An antibody against this site on an Actinomycetes protein containing an HNH endonuclease signature motif faced a mixed chemical problem. Arginines and histidines lay beside prolines, a leucine and a tryptophan, so a binder had to accommodate charged, hydrogen-bonding groups while covering the nonpolar surface between them.

The target sequence: SVPLDLGRKHRLVKPHQRRALIARDRGCAFPSCHLPPRWTDAHHVIHWKDGGPTDLHNLVLLCRRHHRVIHHSHWDIRMINGLPHFLPPSWLDHTRTPRRNTLHTQHL

The starting antibody Fv: VH: EVQLVESGGGLVQPGGSLRLSCAASGFDIFDYAMHWVRQAPGKGLEWVASILPYYGSTYYADSVKGRFTISADTSKNTAYLQMNSLRAEDTAVYYCARDEPPKGLDYWGQGTLVTVSS VL: DIQMTQSPSSLSASVGDRVTITCRASQSISSYLAWYQQKPGKAPKLLIYSASSLQSGVPSRFSGSRSGTDFTLTISSLQPEDFATYYCQQNYITPGTFGQGTKVEIK

In silico complex, binder last:
């Protein structure tokens, strides 16, 4: 009943949005990362200062290590079919093939 | 060496306030989630609050939400727990602890006793 | 919140006994479970993390295992210094909830 997307009105991610992100990402979304939601926080794909909204399609859960990787490297995040994908820097993969974390969906 | 030292506990009347400090050494609290965990006399461990300074995020147990505020001063390498509107059920030893993924709470302070009574 | 149900709440054992303590999570937490030891008047001490990994400096008589949402701490041969209260904690989602504790007493 509470709106999941807060647009440009609120910078900070609300608890109900975090619950939705946990249901979608189930932990750190970076490829091959196994860290559970406890050690993650929401990251704006398009940064707040660059006009990025506080909406689920613009948010991804990242652990501290991978949050630093995104901020200090040429990895890019692309939302494909509503799911986060990560494009490696060209020096690592010249095709920049989008990669997705599938580890969390394998745990039942 | 990693150390955590709590201070600020004591006797306080119901409705009163206290501010607990957790001075950290041997690591930079900016890089770690820090937690307050309490233990009432003769009882088990209860999580109270967390701060993730890198993210700027805070989390609270329902029992303390609205009354307690966790904060950190990274320049002093110290975490704080401001406790307002204290109740008798808040009486406990309060520990601070560092959270090291994927381990959990790998270092704890010695605890500081808070007693809330008339 | 994820509930952690720990059993037994207390037990009596002799030096040399094999002791097992169980903890059940109310939902899947994968292997993100830690075990702590607490002696009277002291802070808890991390023993086991990620269900089965020993923290540095912890004797090899301590071990942990997982079967689904059931987790077990085992002390293979109880020593005098092992008489303490033991807690599990889930580390999957905030809040990192604790079990209610198991007190291990000398028989």
């Amino acid at each position: 009943s509470v709106p999941l997307d807060l647009g440009r009105k609120h910078r900070l991610v609300k608890p109900h949005q975090r619950r939705a992100l946990i249901a979608r990402d189930r932990g750190c979304a970076f490829p091959s990362c196994h860290l559970p939601p406890r050690w993650t926080d929401a990251h704006h794909v398009i940064h707040w200062k660059d006009g990025g909204p506080t909406d689920l399609h613009n948010l991804v859960l990242l652990c501290r290590r991978h949050h630093r990787v995104i901020h200090h490297s040429h990895w890019d995040i692309r939302m494909i079919n509503g799911l986060p994908h990560f494009l490696p820097p060209s020096w690592l993969d010249h095709t920049r093939t989008p990669r997705r974390n599938t580890l969390h969906t394998q745990h039942l | 060496e990693v150390q955590l030292v709590e201070s600020g506990g004591g006797l306080v009347q119901p409705g009163g306030s206290l501010r607990l400090s957790c001075a950290a050494s041997g690591f930079d609290i900016f890089d770690y989630a820090m937690h307050w965990v309490r233990q009432a006399p003769g009882k088990g461990l209860e999580w109270v609050a967390s701060i993730l300074p890198y993210y700027g995020s805070t989390y609270y147990a329902d029992s303390v939400k609205g009354r307690f505020t966790i904060s950190a001063d990274t320049s002093k390498n110290t975490a704080y727990l401001q406790m307002n509107s204290l109740r008798a059920e808040d009486t406990a030893v309060y520990y601070c602890a560092r959270d090291e993924p994927p381990k959990g709470l790998d270092y704890w302070g010695q605890g500081t006793l808070v007693t809330v009574s008339s | 919140d994820i509930q952690m149900t720990q059993s037994p709440s207390s037990l009596s054992a002799s030096v040399g006994d094999r002791v097992t303590i169980t903890c059940r999570a109310s939902q899947s937490i994968s292997s993100y479970l830690a075990w702590y030891q607490q002696k009277p008047g002291k802070a808890p001490k991390l023993l086991i993390y990620s269900a089965s990994s020993l923290q540095s400096g912890v004797p090899s008589r301590f071990s942990g295992s997982r079967s689904g949402t059931d987790f077990t701490l085992t002390i293979s041969s109880l020593q005098p210094e092992d008489f303490a209260t033991y807690y599990c904690q889930q580390n999957y989602i905030t809040p990192g909830t604790f079990g209610q504790g198991t007190k291990v007493e000398i028989k």

All structures and outcomes here were computed, and none was measured. Numbering is sequential along each chain. Binder residues are marked HC or LC for heavy or light chain, and unmarked residues belong to the target.

At the start, HC Asp31, HC Tyr54 and HC Tyr55 gathered around helical Arg64, while HC CDR3 and LC CDR1 and CDR3 met the loop from His34 to Trp39. Each mutant was built on the best design so far, the incumbent, and compared with it.

Changing HC aspartate 31 to tyrosine was predicted to diminish binding sharply. The CDR1 aspartate had rested against Arg64 and formed a salt bridge with it, whereas the mutant could not be placed reliably on the target. Losing the negative charge, adding a bulky ring, or both may have been responsible.

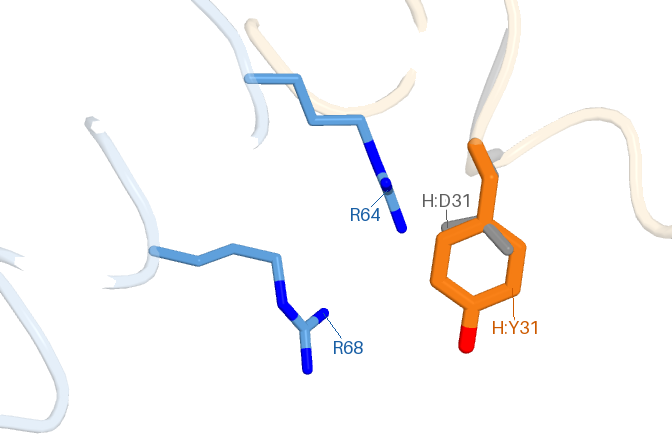
HC aspartate 31 to tyrosine, laid onto the earlier pose near Arg64 and Arg68, with the old side chain gray, the new one orange and target residues blue. These views use one predicted model apiece and draw its polar contacts as dashes; some don't hold up in repeat predictions, and the text doesn't count them.

With HC tyrosine 55 changed to phenylalanine, predicted binding was stronger. The CDR2 tyrosine had hydrogen-bonded to the backbone of Leu62, Cys63 and Arg64. Phenylalanine gave up those bonds but stayed against Thr40, Asp41, Arg64 and His67, adding close contact with Cys63. HC Leu52 also settled against Trp39 as LC Asn91 left it. Perhaps the hydroxyl's bonds had not repaid the cost of burying it. This mutant became the incumbent.

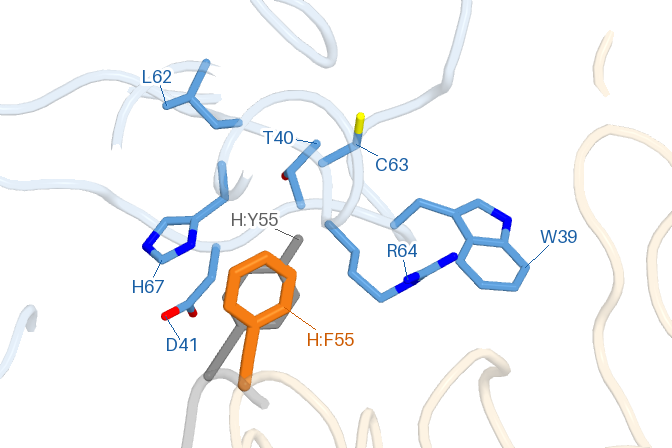
HC tyrosine 55 to phenylalanine, among Trp39, Thr40, Asp41, Leu62, Cys63, Arg64 and His67.

Changing HC alanine 33 to isoleucine left the ranking about the same. The CDR1 alanine had only grazed Trp39, while isoleucine lay against both Arg38 and Trp39, and HC Phe55 lost contact with Thr40. The added nonpolar contact brought no evident advantage, and alanine stayed.

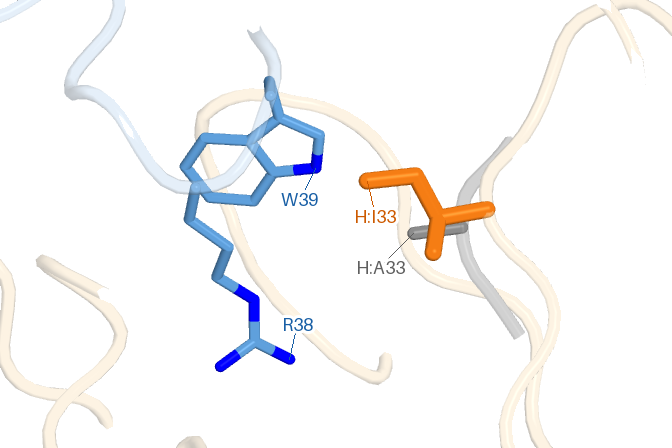
HC alanine 33 to isoleucine, beside Arg38 and Trp39.

The mutant with HC tyrosine 54 changed to leucine was expected to be a much weaker binder. This CDR2 tyrosine had lain against Arg64, His67 and Arg68 and hydrogen-bonded to His67. No trustworthy arrangement emerged with leucine. A flat ring with a polar tip probably suited these neighbors better than a branched aliphatic group.

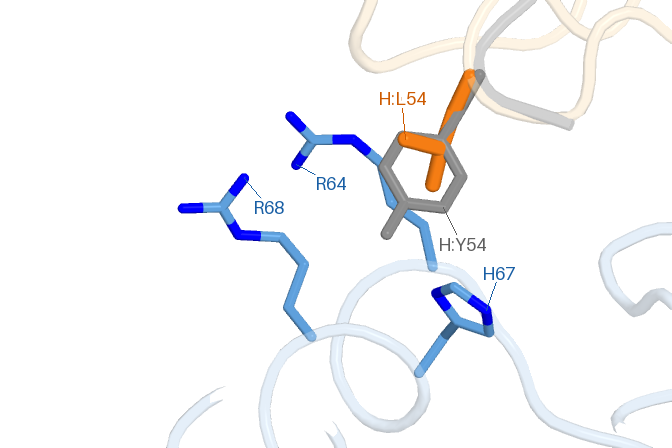
HC tyrosine 54 to leucine, near Arg64, His67 and Arg68.

Predicted binding was essentially unchanged when LC serine 30 went to arginine. The CDR1 serine had brushed His107, and the longer arginine reached His104 to form a hydrogen bond. Meanwhile, HC Leu52 lost its contact with Trp39, as did HC Phe55 with Thr40. The gain and losses may have cancelled, and the incumbent stood.

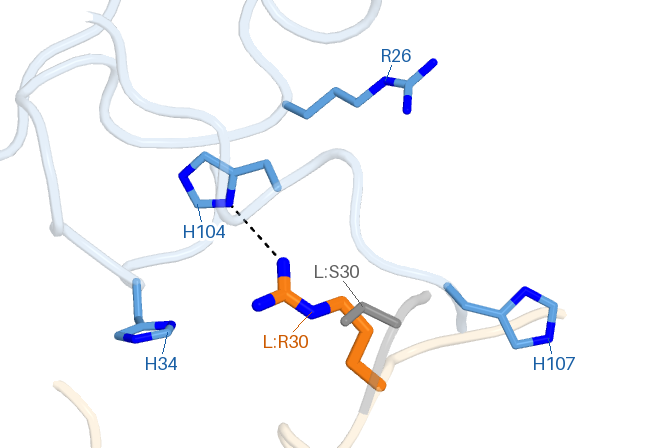
LC serine 30 to arginine, with Arg26, His34, His104 and His107.

Changing HC leucine 52 to arginine together with HC proline 101 to tyrosine was expected to reduce affinity greatly. The CDR2 leucine had touched Trp39, and the CDR3 proline had covered Leu35 and Trp39. The mutant's position on the target was uncertain. Both replacements were larger and could have crowded the tryptophan, but their effects could not be separated.

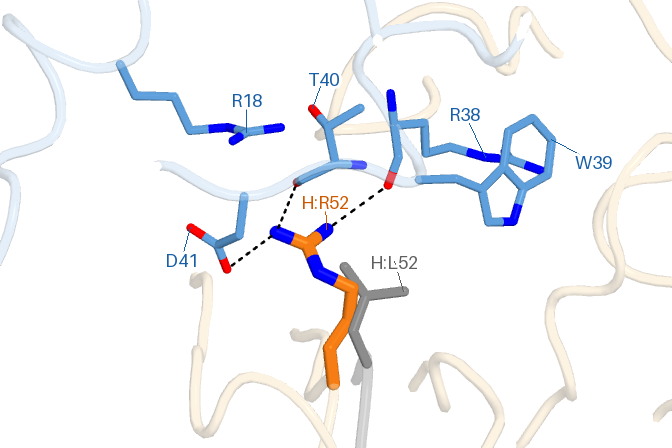
HC leucine 52 to arginine, near Arg18, Arg38, Trp39, Thr40 and Asp41.

A mutant changing LC serine 30 to asparagine ranked about level with the incumbent. It traded a glancing contact with His107 for an equally faint one with His104. This peripheral position seemed tolerant of different polar side chains, and serine remained.

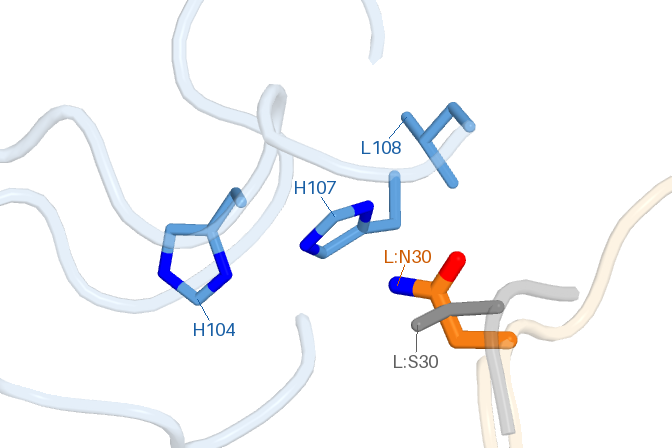
LC serine 30 to asparagine, near His104, His107 and Leu108.

Changing HC phenylalanine 30 to leucine was predicted to make little difference to binding. The CDR1 phenylalanine had skimmed Arg64 and Arg68; leucine skimmed only Arg64, and HC Phe55 lost its Thr40 contact. The ring apparently contributed little at the interface, and the change was not kept.

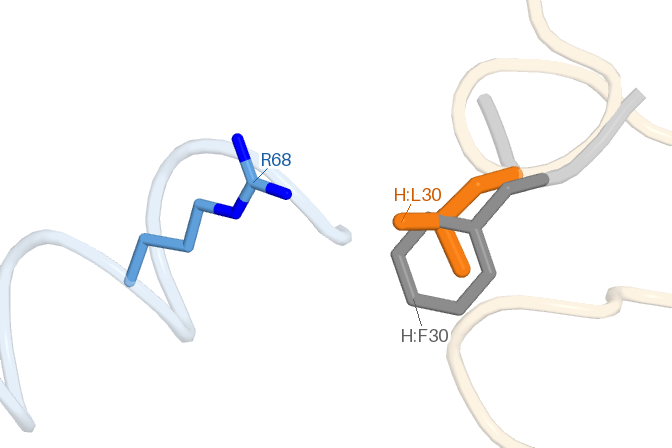
HC phenylalanine 30 to leucine, near Arg68.

Predicted binding was far weaker after changing HC tyrosine 59 to arginine and LC tyrosine 92 to asparagine. HC Tyr59 had made only marginal contact with Arg18 and Thr40. LC Tyr92, in CDR3, had lain against Pro36 and Pro37 and hydrogen-bonded to the backbone of Arg26 and Arg38. The mutant yielded no dependable complex. Removing the ring from the prolines or placing positive charge near Arg18 could each have hurt.

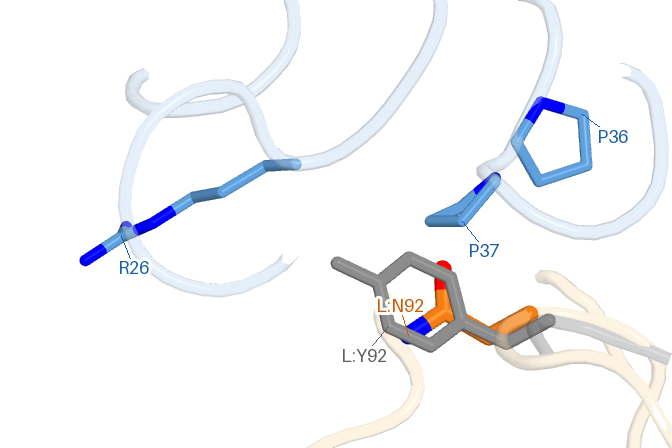
LC tyrosine 92 to asparagine, laid onto the earlier pose beside Arg26, Pro36 and Pro37.

Changing HC leucine 52 to lysine was predicted to boost binding. Leucine's contact with Trp39 gave way to hydrogen bonds with the backbone of Arg38 and Thr40. LC Asn91 regained Trp39, while HC Phe55 lost Thr40. An amino group is a good donor to backbone carbonyls, which may have outweighed the repulsion from nearby Arg18. Arginine here had been tried only alongside another change, so the two basic residues could not be compared directly. The lysine mutant became the incumbent.

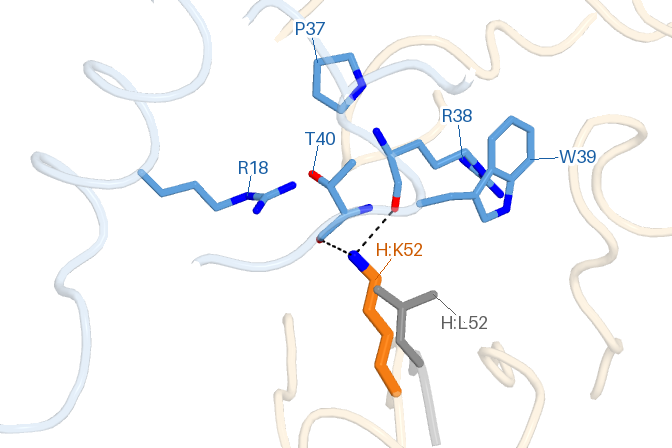
HC leucine 52 to lysine, with Arg18, Pro37, Arg38, Trp39 and Thr40.

The mutant combining HC phenylalanine 55 to glycine with HC tyrosine 59 to isoleucine ranked worse. Neither new residue kept steady contact with the target, so the phenylalanine's fit against Asp41, Cys63, Arg64 and His67 was gone. HC Tyr54 also let go of His67, and HC Lys52 exchanged its Arg38 backbone bond for a salt bridge with Asp41. Losing the HC Phe55 ring was a plausible cause, though it was not isolated.

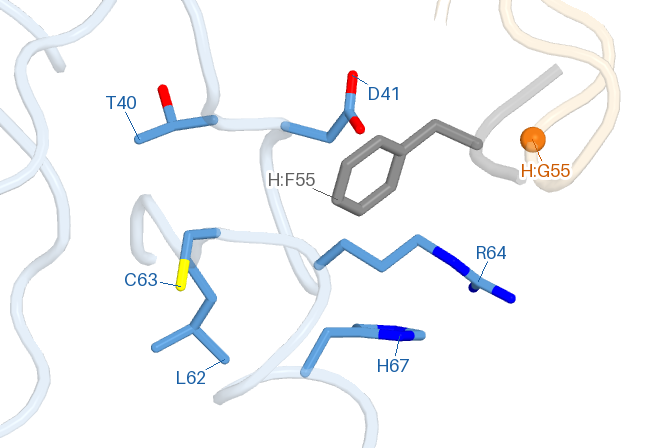
HC phenylalanine 55 to glycine, among Thr40, Asp41, Leu62, Cys63, Arg64 and His67.

Changing LC tyrosine 92 to aspartate was expected to reduce affinity. The main-chain hydrogen bond with Arg38 survived, but contact with Pro36 and Pro37 vanished. Aromatic rings nest well against prolines, and a small carboxylate was probably a poor substitute, even on an arginine-rich target.

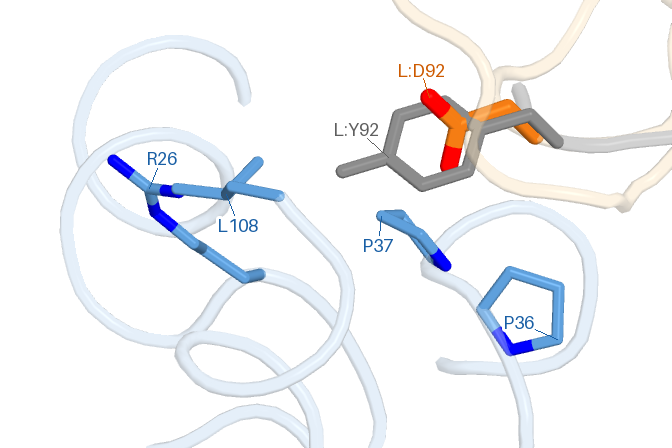
LC tyrosine 92 to aspartate, near Arg26, Pro36, Pro37 and Leu108.

Changing HC lysine 52 back to leucine, along with HC proline 102 to tyrosine, gave weaker predicted binding. Leucine returned to Trp39 at the cost of lysine's backbone bonds. The tyrosine lay against His34 and Leu35, where proline had only brushed Leu35 and Trp39. Other contacts appeared, but HC Asp99 lost its hydrogen bond to Trp39, HC Pro101 left Leu35, and LC Asn91 left Trp39. The result fitted the earlier preference for lysine, leaving the tyrosine's share unclear.

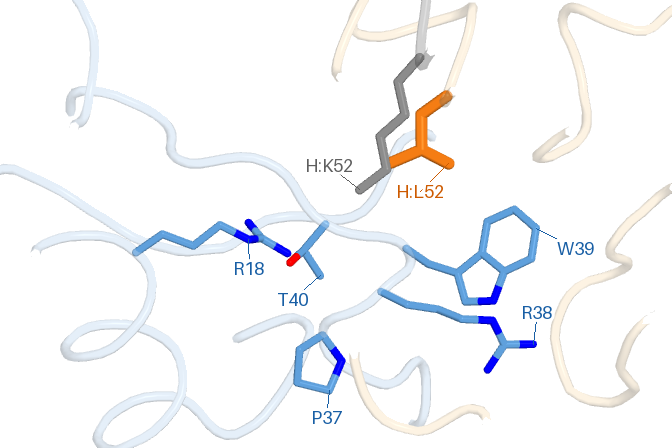
HC lysine 52 to leucine, with Arg18, Pro37, Arg38, Trp39 and Thr40.

With LC asparagine 91 changed to tyrosine, the mutant ranked far worse. Both residues sat against Arg38 and Trp39, so the contacts did not explain the drop. This CDR3 position may have had too little room for a ring.

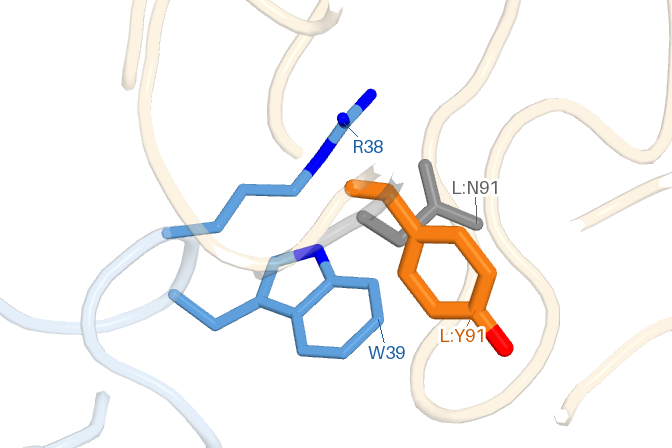
LC asparagine 91 to tyrosine, beside Arg38 and Trp39.

Changing HC phenylalanine 55 to valine and HC aspartate 99 to threonine was predicted to diminish binding severely. Besides the ring against Cys63 and its neighbors, this removed a CDR3 carboxylate that had formed a salt bridge with Arg38 and a hydrogen bond with Trp39. No credible binding geometry was found, and either loss might have sufficed.

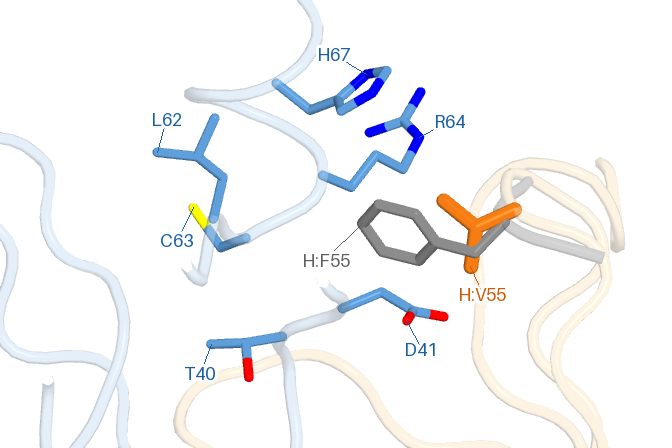
HC phenylalanine 55 to valine, laid onto the earlier pose among Thr40, Asp41, Leu62, Cys63, Arg64 and His67.

A mutant with HC proline 101 to glycine and LC serine 30 to aspartate was expected to be a far weaker binder. The proline had covered Leu35 and Trp39, while the serine had just reached Leu108. The mutant's placement was unreliable. Glycine would remove nonpolar surface and loosen the loop, making it the likelier cause, but the aspartate was never tested alone.

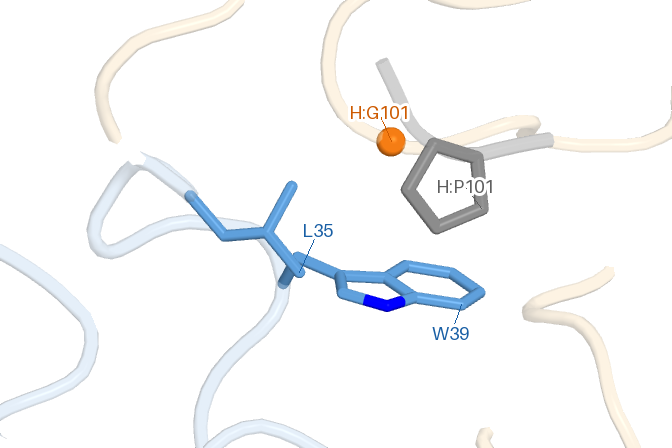
HC proline 101 to glycine, beside Leu35 and Trp39.

Changing HC alanine 33 to aspartate together with LC serine 30 to arginine was expected to enhance affinity. The aspartate lightly touched Arg38 and Trp39, where alanine had made no steady contact, and the arginine again hydrogen-bonded to His104. HC Lys52 lost both its Thr40 bond and its proximity to Arg18. The new negative charge may have complemented Arg38 or HC Lys52. The arginine alone had made no clear difference on an earlier incumbent, but neither change was isolated on this one. Both were kept.

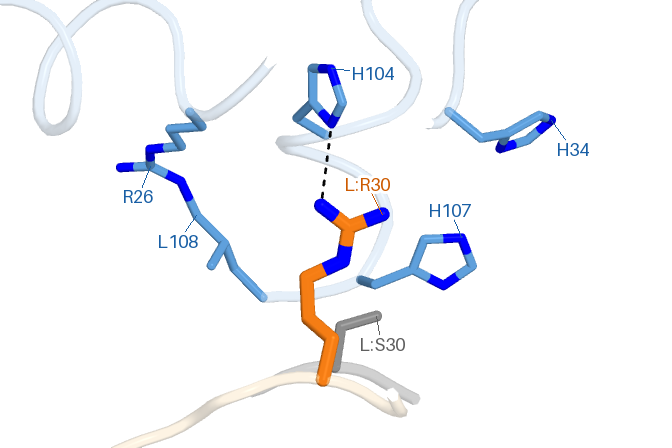
LC serine 30 to arginine, with Arg26, His34, His104, His107 and Leu108.

That mutant was the best overall. It carried HC Asp33, HC Lys52, HC Phe55 and LC Arg30, had a confidently modelled interface, and ranked far better than the start.

Its sequence: VH: EVQLVESGGGLVQPGGSLRLSCAASGFDIFDYDMHWVRQAPGKGLEWVASIKPYFGSTYYADSVKGRFTISADTSKNTAYLQMNSLRAEDTAVYYCARDEPPKGLDYWGQGTLVTVSS VL: DIQMTQSPSSLSASVGDRVTITCRASQSIRSYLAWYQQKPGKAPKLLIYSASSLQSGVPSRFSGSRSGTDFTLTISSLQPEDFATYYCQQNYITPGTFGQGTKVEIK

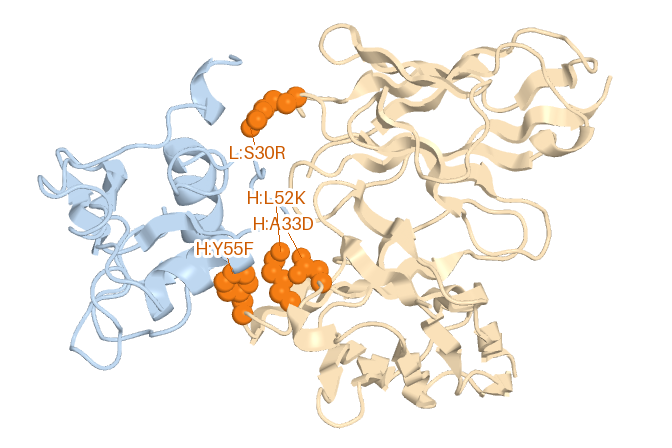
The whole final complex, with the target pale blue, the binder pale orange and the side chains that differ from the start as orange spheres.

The predictions favored a binder that held two patches. At the helical patch, they favored HC Asp31 paired with Arg64 and Arg68, HC Tyr54 lying along those arginines and bonding to His67, and HC Phe55 as a ring without a hydroxyl beside Cys63. At the loop, they favored HC Lys52 bonding to the Arg38 backbone, compact LC Asn91 against Arg38 and Trp39, and aromatic LC Tyr92 over Pro36 and Pro37. HC Asp99 at Arg38 and HC Pro101 over Leu35 and Trp39 also appeared worth preserving, although they were changed only in pairs, and HC Asp33 and LC Arg30 were supported only as a combination. The predictions argued against removing the contacting acids, shrinking the central aromatics or putting a ring at LC 91, and gave little reason to add contact for its own sake.